# Editing a minibinder against an isochorismatase-like protein

The target was an isochorismatase-like domain-containing protein from an Erysipelotrichaceae bacterium.

Target sequence: MTQKNEVLIVIDMLKGFLDKGPLADPSIRQIIPENVKLIKSFLSEDKPVLSFQDAHDADALEFENYPSHCLKGSVESELVDELKVFEDQMIKIEKNTTNGFFAPDFQRFLTQSPNLSKITVTGCCTDICVMNFAITMKTYCQTIQKPITIVVVEKAVDTFGLPGHDKLTTHQSALGMMRGAGILIQ

Starting binder sequence: SKTKKMFKTLAKFLEESEELRDLVEDAFDIEDLKENKPALNGEPEAVEVDGKYVLQFDSDDMLLTFIIDGDTVKATKYSDDGIKELTVKVKN

The predicted pose of the binder on its target:
Amino acid sequence: MTQKNEVLIVIDMLKGFLDKGPLADPSIRQIIPENVKLIKSFLSEDKPVLSFQDAHDADALEFENYPSHCLKGSVESELVDELKVFEDQMIKIEKNTTNGFFAPDFQRFLTQSPNLSKITVTGCCTDICVMNFAITMKTYCQTIQKPITIVVVEKAVDTFGLPGHDKLTTHQSALGMMRGAGILIQ
Amino acid sequence: SKTKKMFKTLAKFLEESEELRDLVEDAFDIEDLKENKPALNGEPEAVEVDGKYVLQFDSDDMLLTFIIDGDTVKATKYSDDGIKELTVKVKN
């Protein structure tokens, strides 16, 4: 088996964000087809696919800023059914914050992947978990002098809409910030 | 096989529901499903998840997902026209 130098990271494509829950916005479901295409493409080439999934402790500090959501073991923390069909072929990375970079299982993956040269990122939300991970990963790579290409797929990321958080404007602003940080927007 | 059973189950829903057939249009042929032949792009996904059948058909411009729970199917079509969803219950 040939070691691969690319990884796909699918962020928070969960029932709690796409279907039902205090933080759910079903309009985000529009990115599901592109996520499916990318997952199938990576799996068909024997490239690893990680699924970052909110799985909060009941006392998570994040709940100071957000309603309780995506509790570990709950329905909200499950992949949407369209992606759950790939669940046994993906590597599940549970996270208790908006930033999967710090998830212990992701740090283990990095240690076990010394030849990694490209990371492709999809999922939600563009301006939160996606951007937090992408910028952190980019600056981490710069810190350790490892030239890993970070790609965010524009058609495969999305964010929510609420008063004071305009869906389209916020999404575009986050893409612009990531682009300015040296992340490739494709 | 288990996959063949899932496709035959979907074919039965399509035969019995005009609304479901209208949603699918000409995306695939019901007789092809009974024979477990690909209808769209590549091999469709067919798995049992949490006691339900999930069947998923994709192409360059469309995704069709069917979630079958007993006598009920929830069908979702993602296309350039947006997202269309339908839930149908058939009689046994």

All structures and binding outcomes here were computer predictions, not measurements.

## Trial 1: p.Asn41Trp, p.Asp50Glu, p.Thr65Arg, p.Tyr78Glu

Against the starting design, the first incumbent, these edits sharply lowered predicted affinity. The variant could not be placed reliably on the target. Binder Tyr78 had hydrogen-bonded to target Arg29 and Glu82 and rested against Ile32 and Pro33. Losing that ring for an acid near Glu82 may have hurt, though any of the edits could have contributed.

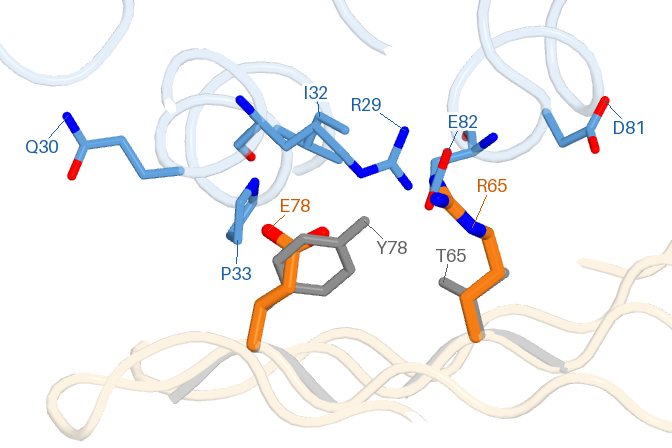
Edits p.Tyr78Glu and p.Thr65Arg, overlaid on the earlier pose near target Arg29, Ile32, Pro33 and Glu82, with old side chains gray, new ones orange and target residues blue. Each close-up shows one of several predicted models, with close polar atoms joined by dashes; the text goes by what most predictions agree on, which may be fewer bonds.

## Trial 2: p.Val47Ala, p.Asp60Glu, p.Thr65Ser

The outcome of these edits was a predicted loss of binding. Binder Ala47 still touched target Val85, and Glu60 kept the backbone hydrogen bond to target Lys37, but Ser65 only grazed target Glu82. Trimming two strand side chains perhaps left the surfaces less snug.

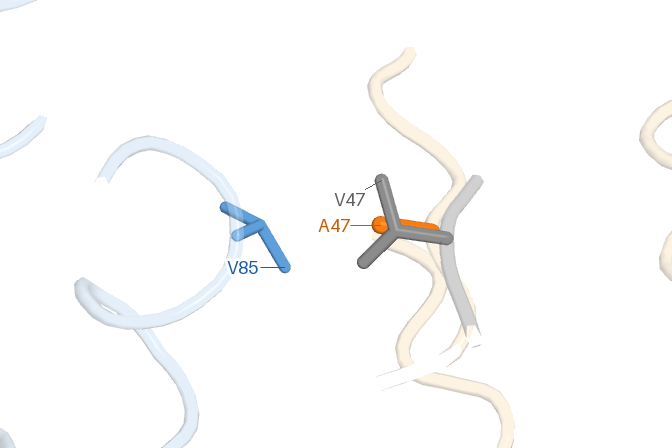
Edit p.Val47Ala beside target Val85.

## Trial 3: p.Val54Phe

This variant's modelled grip was about as tight as before. Binder Val54 had touched target Val85, whereas the larger ring reached Asp81 and Lys84. Binder Asp50 meanwhile lost its salt bridge to Lys84, and gains and losses may have cancelled. The starting design remained the incumbent.

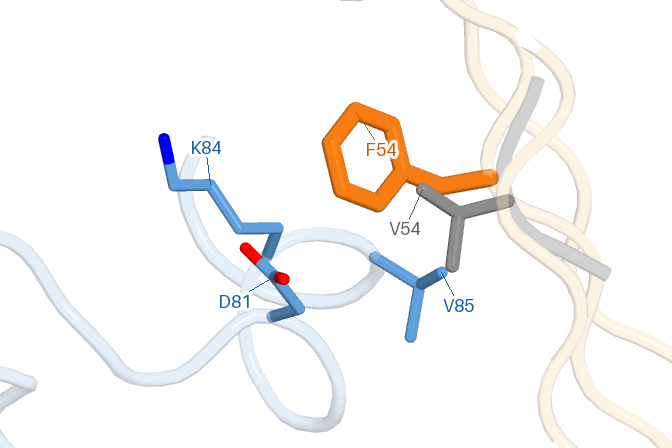
Edit p.Val54Phe with target Asp81, Lys84 and Val85.

## Trial 4: p.Asp58Glu, p.Tyr78Asn, p.Ile83Gln

This set was predicted to underperform the incumbent badly. No dependable complex emerged. Binder Tyr78 and Ile83 had together covered target Arg29, Gln30, Ile32 and Pro33, and amides plausibly offered that helix too little nonpolar surface. The effect of lengthening binder Asp58, which had paired with target Lys40, could not be separated out.

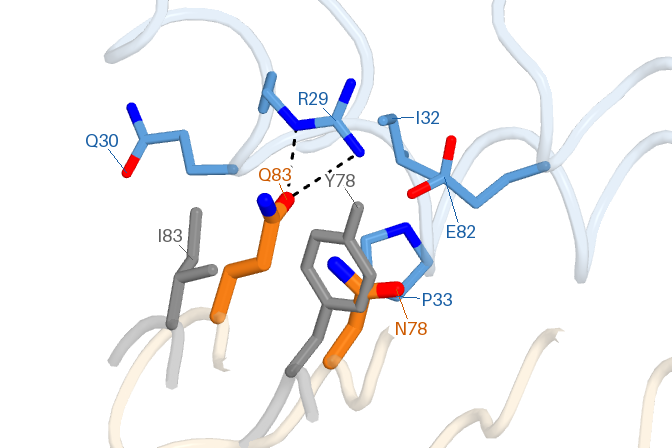
Edits p.Tyr78Asn and p.Ile83Gln with target Arg29, Gln30, Ile32, Pro33 and Glu82.

## Trial 5: p.Glu45Asp, p.Gln56Leu, p.Thr65Phe, p.Ile67Lys

Relative to the incumbent, these edits raised predicted affinity. Binder Leu56 gave up glutamine's hydrogen bond to the backbone of target Glu82 but added contacts with the nonpolar Val36, Val85 and Phe86. Binder Phe65 spanned target Asp81 and Glu82, where threonine had touched only Glu82.

Binder Asp45 gained a salt bridge to target Lys40, and binder Lys67 gained one to target Asp81, despite lying near the like-charged Lys15. Better hydrophobic packing flanked by charge pairs was a plausible explanation, though no edit was isolated. All four were carried forward.

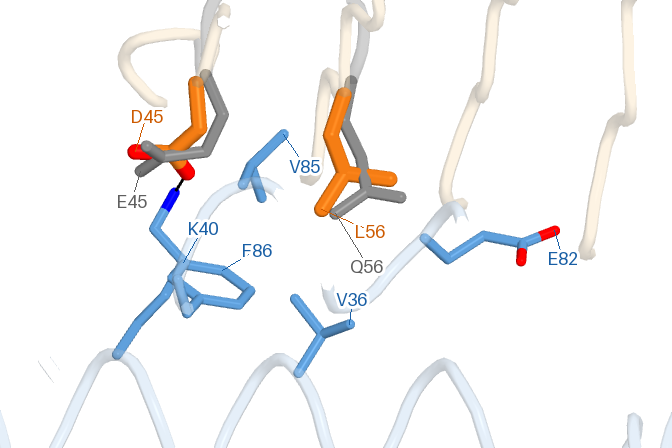
Edits p.Gln56Leu and p.Glu45Asp with target Val36, Lys40, Glu82, Val85 and Phe86.

## Trial 6: p.Leu63Val, p.Phe65Asn, p.Lys67Phe, p.Ile83Asp

The result of these edits was a large drop in predicted binding. The variant had no trustworthy placement. Binder Leu63, which lay on target Pro33 and Val36, was shortened, the ring at binder position 65 was removed, and Phe67 could not pair with target Asp81. The damage may have been cumulative.

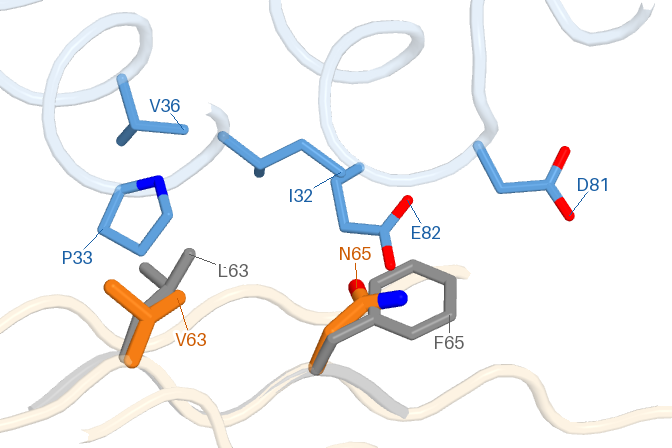
Edits p.Phe65Asn and p.Leu63Val, overlaid on the earlier pose near target Pro33, Val36, Asp81 and Glu82.

## Trial 7: p.Asp60Pro, p.Phe65His, p.Tyr78Ile

This variant's predicted hold was far looser than before. Binder His65 still met target Asp81 and Glu82, and Pro60 lost only a marginal contact with target Lys37. Binder Ile78 still covered target Ile32 and Pro33 but could not hydrogen-bond to Arg29 or Glu82. Those missing bonds were a likely cost, although proline might also have strained its loop.

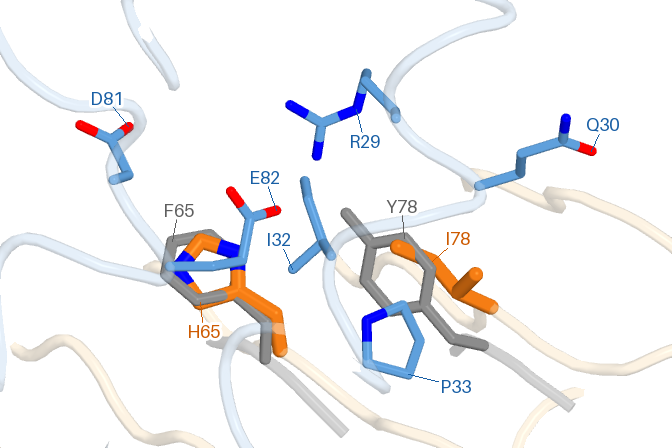
Edits p.Tyr78Ile and p.Phe65His with target Arg29, Ile32, Pro33, Asp81 and Glu82.

## Trial 8: p.Leu63Met

This substitution roughly matched the incumbent in predicted binding. Binder Met63 lay against target Pro33 and Val36 just as leucine had, suggesting that either nonpolar side chain could fill the space. It was not adopted.

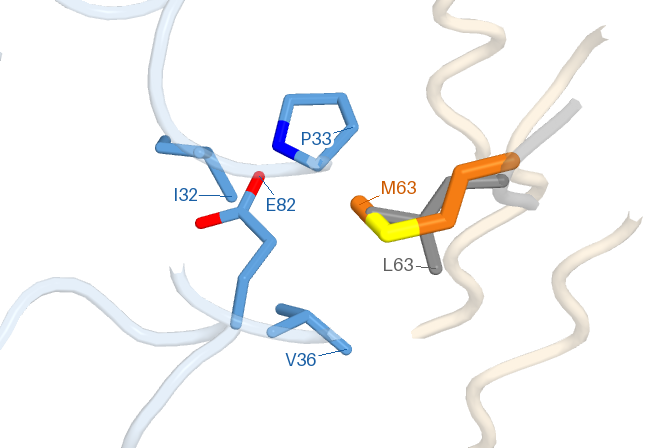
Edit p.Leu63Met with target Ile32, Pro33, Val36 and Glu82.

## Trial 9: p.Lys5Glu, p.Asp58Leu, p.Leu63Met

Compared with the incumbent, these edits increased computed affinity. Binder Leu58 traded aspartate's salt bridge with target Lys40 for packing against Lys37, whose long hydrocarbon stem can suit a leucine. Binder Met63 additionally reached target Glu82, while binder position 5, in a helix, made no lasting contact with either side chain.

Methionine alone had made little difference, which pointed toward Leu58, but a longer-range charge effect of Glu5 or a joint effect remained possible. All three edits were kept.

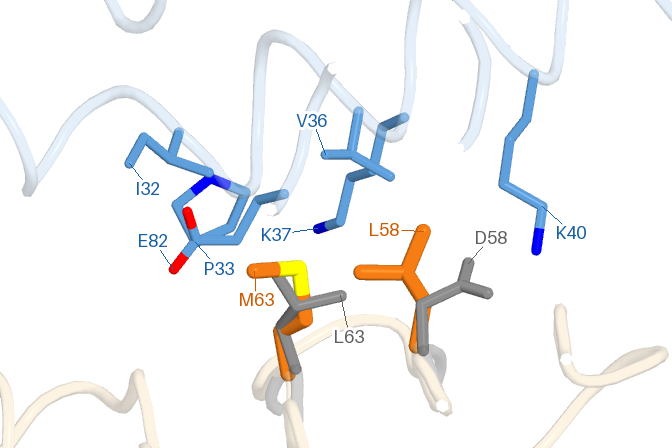
Edits p.Leu63Met and p.Asp58Leu with target Pro33, Val36, Lys37, Lys40 and Glu82.

## Trial 10: p.Glu5Lys, p.Asn41Asp, p.Asp45Phe, p.Met63Val

The outcome of this set was a severe predicted loss of binding. No convincing complex formed in the model. Binder positions 5 and 41 had lacked stable target contacts, so suspicion fell on the others. Phe45 could not form aspartate's salt bridge with target Lys40, and Val63 had less reach toward target Pro33 and Val36.

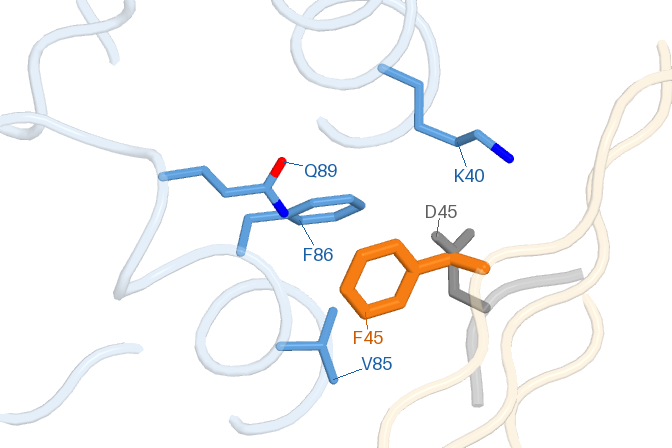
Edit p.Asp45Phe with target Lys40, Val85, Phe86 and Gln89.

## Trial 11: p.Asp50Val

This variant's modelled grip was looser than before. In the incumbent, binder Asp50 sat in a loop and formed a salt bridge with target Lys84, despite the nearby acid of target Glu78. Valine made no persistent contact, and binder Lys52 now lay near the like-charged Lys84. The acid had probably helped balance charge here, although its salt bridge came and went between designs.

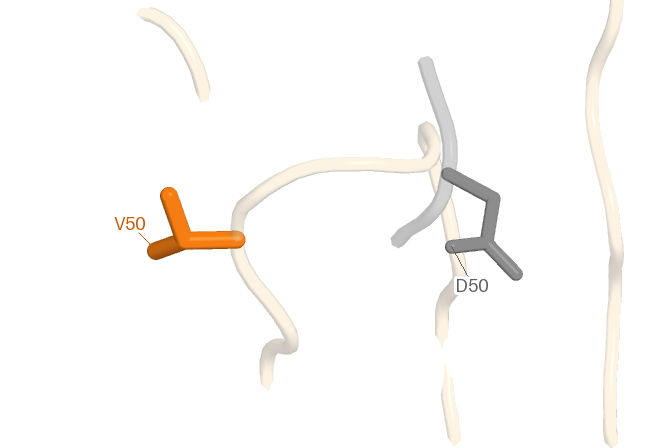
Edit p.Asp50Val, with the old binder overlaid on the new pose and no target residue close enough to draw.

## Trial 12: p.Val54Phe

This substitution was predicted to outperform the incumbent. Binder Val54 had by now only brushed target Val85, while phenylalanine again lay against Asp81 and Lys84. The same edit had been neutral in trial 3, when valine was more firmly engaged, so there was perhaps less to give up this time. Phe54 was carried forward.

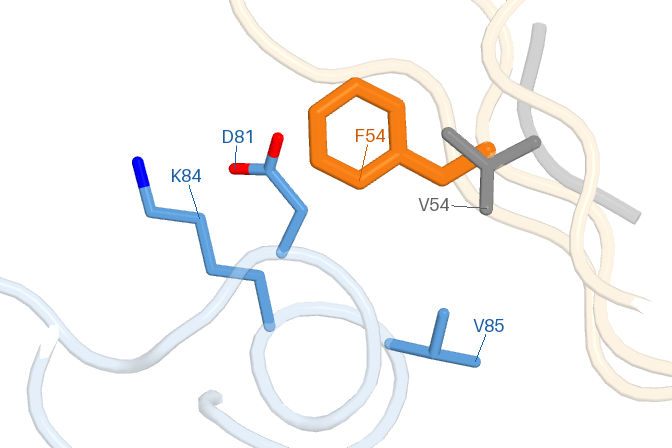
Edit p.Val54Phe with target Asp81, Lys84 and Val85.

## Trial 13: p.Met63Gln

With the incumbent as the baseline, this edit greatly lowered predicted affinity. Binder Gln63 kept methionine's contacts with target Pro33 and Val36 and even added a hydrogen bond to the Pro33 backbone. Since the side chains are similar in length, polarity was the likely problem: one hydrogen bond may not repay the cost of stripping water from an amide against a nonpolar patch.

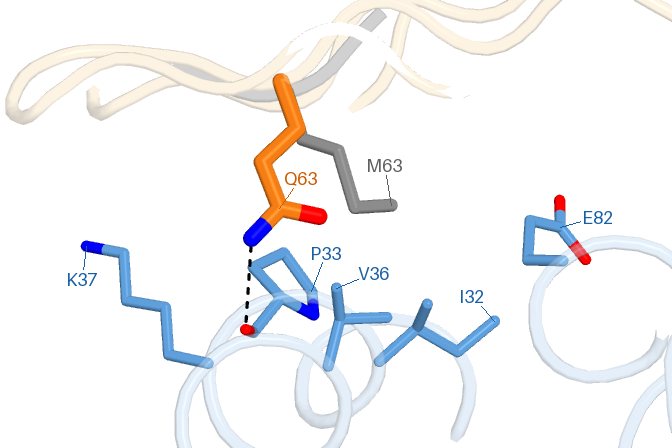
Edit p.Met63Gln with target Ile32, Pro33, Val36, Lys37 and Glu82.

## Trial 14: p.Lys12Asn

The result of this edit was no real change in predicted binding. Neither lysine nor asparagine at this binder helix position engaged the target consistently, and the incumbent stayed.

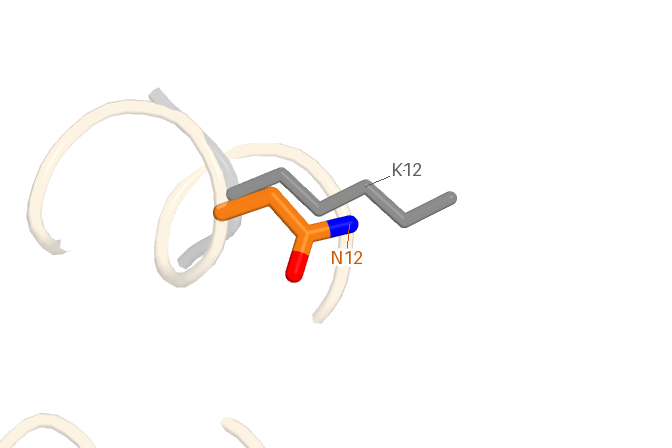
Edit p.Lys12Asn, with no target residue close enough to draw.

## Trial 15: p.Asp60Tyr

This variant's computed hold was neither appreciably tighter nor looser. Binder Asp60 had only skimmed target Lys37 from its loop, and tyrosine found no regular partner, so little seemed to be at stake. The edit was not kept.

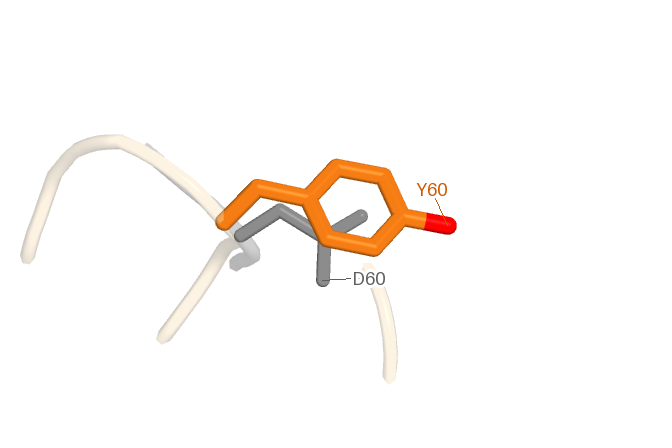
Edit p.Asp60Tyr, with no target residue close enough to draw.

## Trial 16: p.Asp45Asn, p.Phe65Tyr, p.Tyr78Phe

This set was predicted to fall far short of the incumbent. The model found no reliable binding arrangement. Binder Asn45 lacked the charge that had paired with target Lys40, Tyr65 added a hydroxyl where the ring had met target Asp81 and Glu82, and Phe78 lacked the hydroxyl for bonding to target Arg29 and Glu82. Similar shapes evidently were not enough, though the three effects could not be untangled.

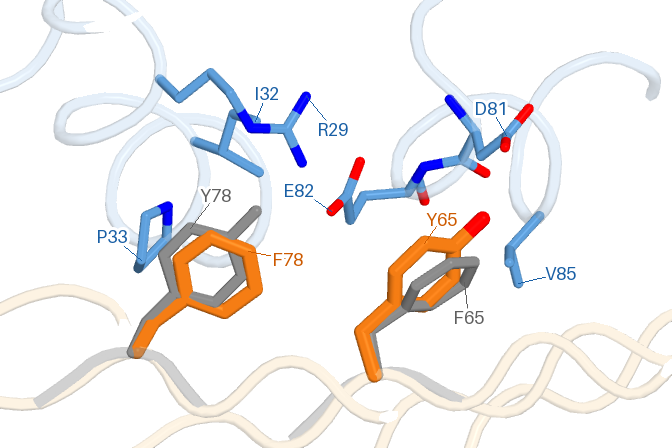
Edits p.Tyr78Phe and p.Phe65Tyr, overlaid on the earlier pose near target Arg29, Ile32, Pro33, Asp81 and Glu82.

## The final design

The best design came from trial 12 and combined p.Lys5Glu, p.Glu45Asp, p.Val54Phe, p.Gln56Leu, p.Asp58Leu, p.Leu63Met, p.Thr65Phe and p.Ile67Lys. It was predicted to bind far better than the starting design, with a confidently modelled interface.

Final binder sequence: SKTKEMFKTLAKFLEESEELRDLVEDAFDIEDLKENKPALNGEPDAVEVDGKYFLLFLSDDMMLFFKIDGDTVKATKYSDDGIKELTVKVKN

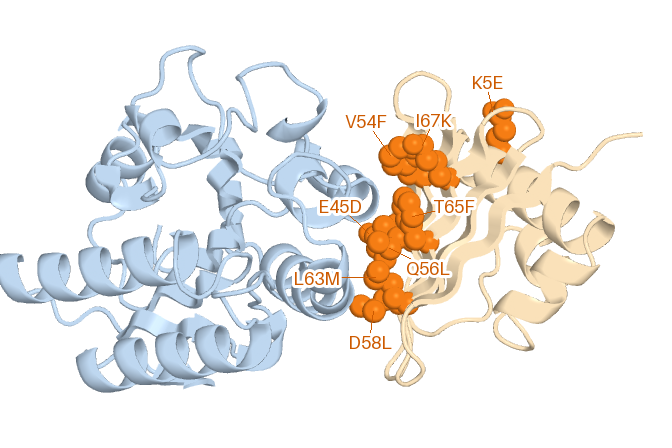
The whole final complex, with the target pale blue, the binder pale orange and side chains that differ from the start as orange spheres.

## What this target wants from a binder

The predictions favored nonpolar side chains on the binder's strands, laid across the target's helices. Leucine or methionine at binder position 63 suited target Pro33 and Val36, while binder Val47 and Leu56 covered target Val85 and binder Leu58 met target Lys37. Binder Phe54 and Phe65 lay along target Asp81, Glu82 and Lys84.

Around this packing, the favored designs paired binder Asp45 with target Lys40 and binder Lys67 with target Asp81, and retained the acid at binder position 50. They also kept binder Ile83 against target Arg29, and binder Tyr78, which offered a ring to target Ile32 and Pro33 and hydrogen bonds to Arg29 and Glu82. Every variant without that tyrosine fared far worse, although each carried other edits too.

The clearest changes to avoid, on these predictions, were a polar glutamine at binder position 63 and a valine in place of binder Asp50. Shrinking interface side chains was also disfavored, though only tested in combinations, while the single edits at binder positions 12 and 60 offered no predicted gain.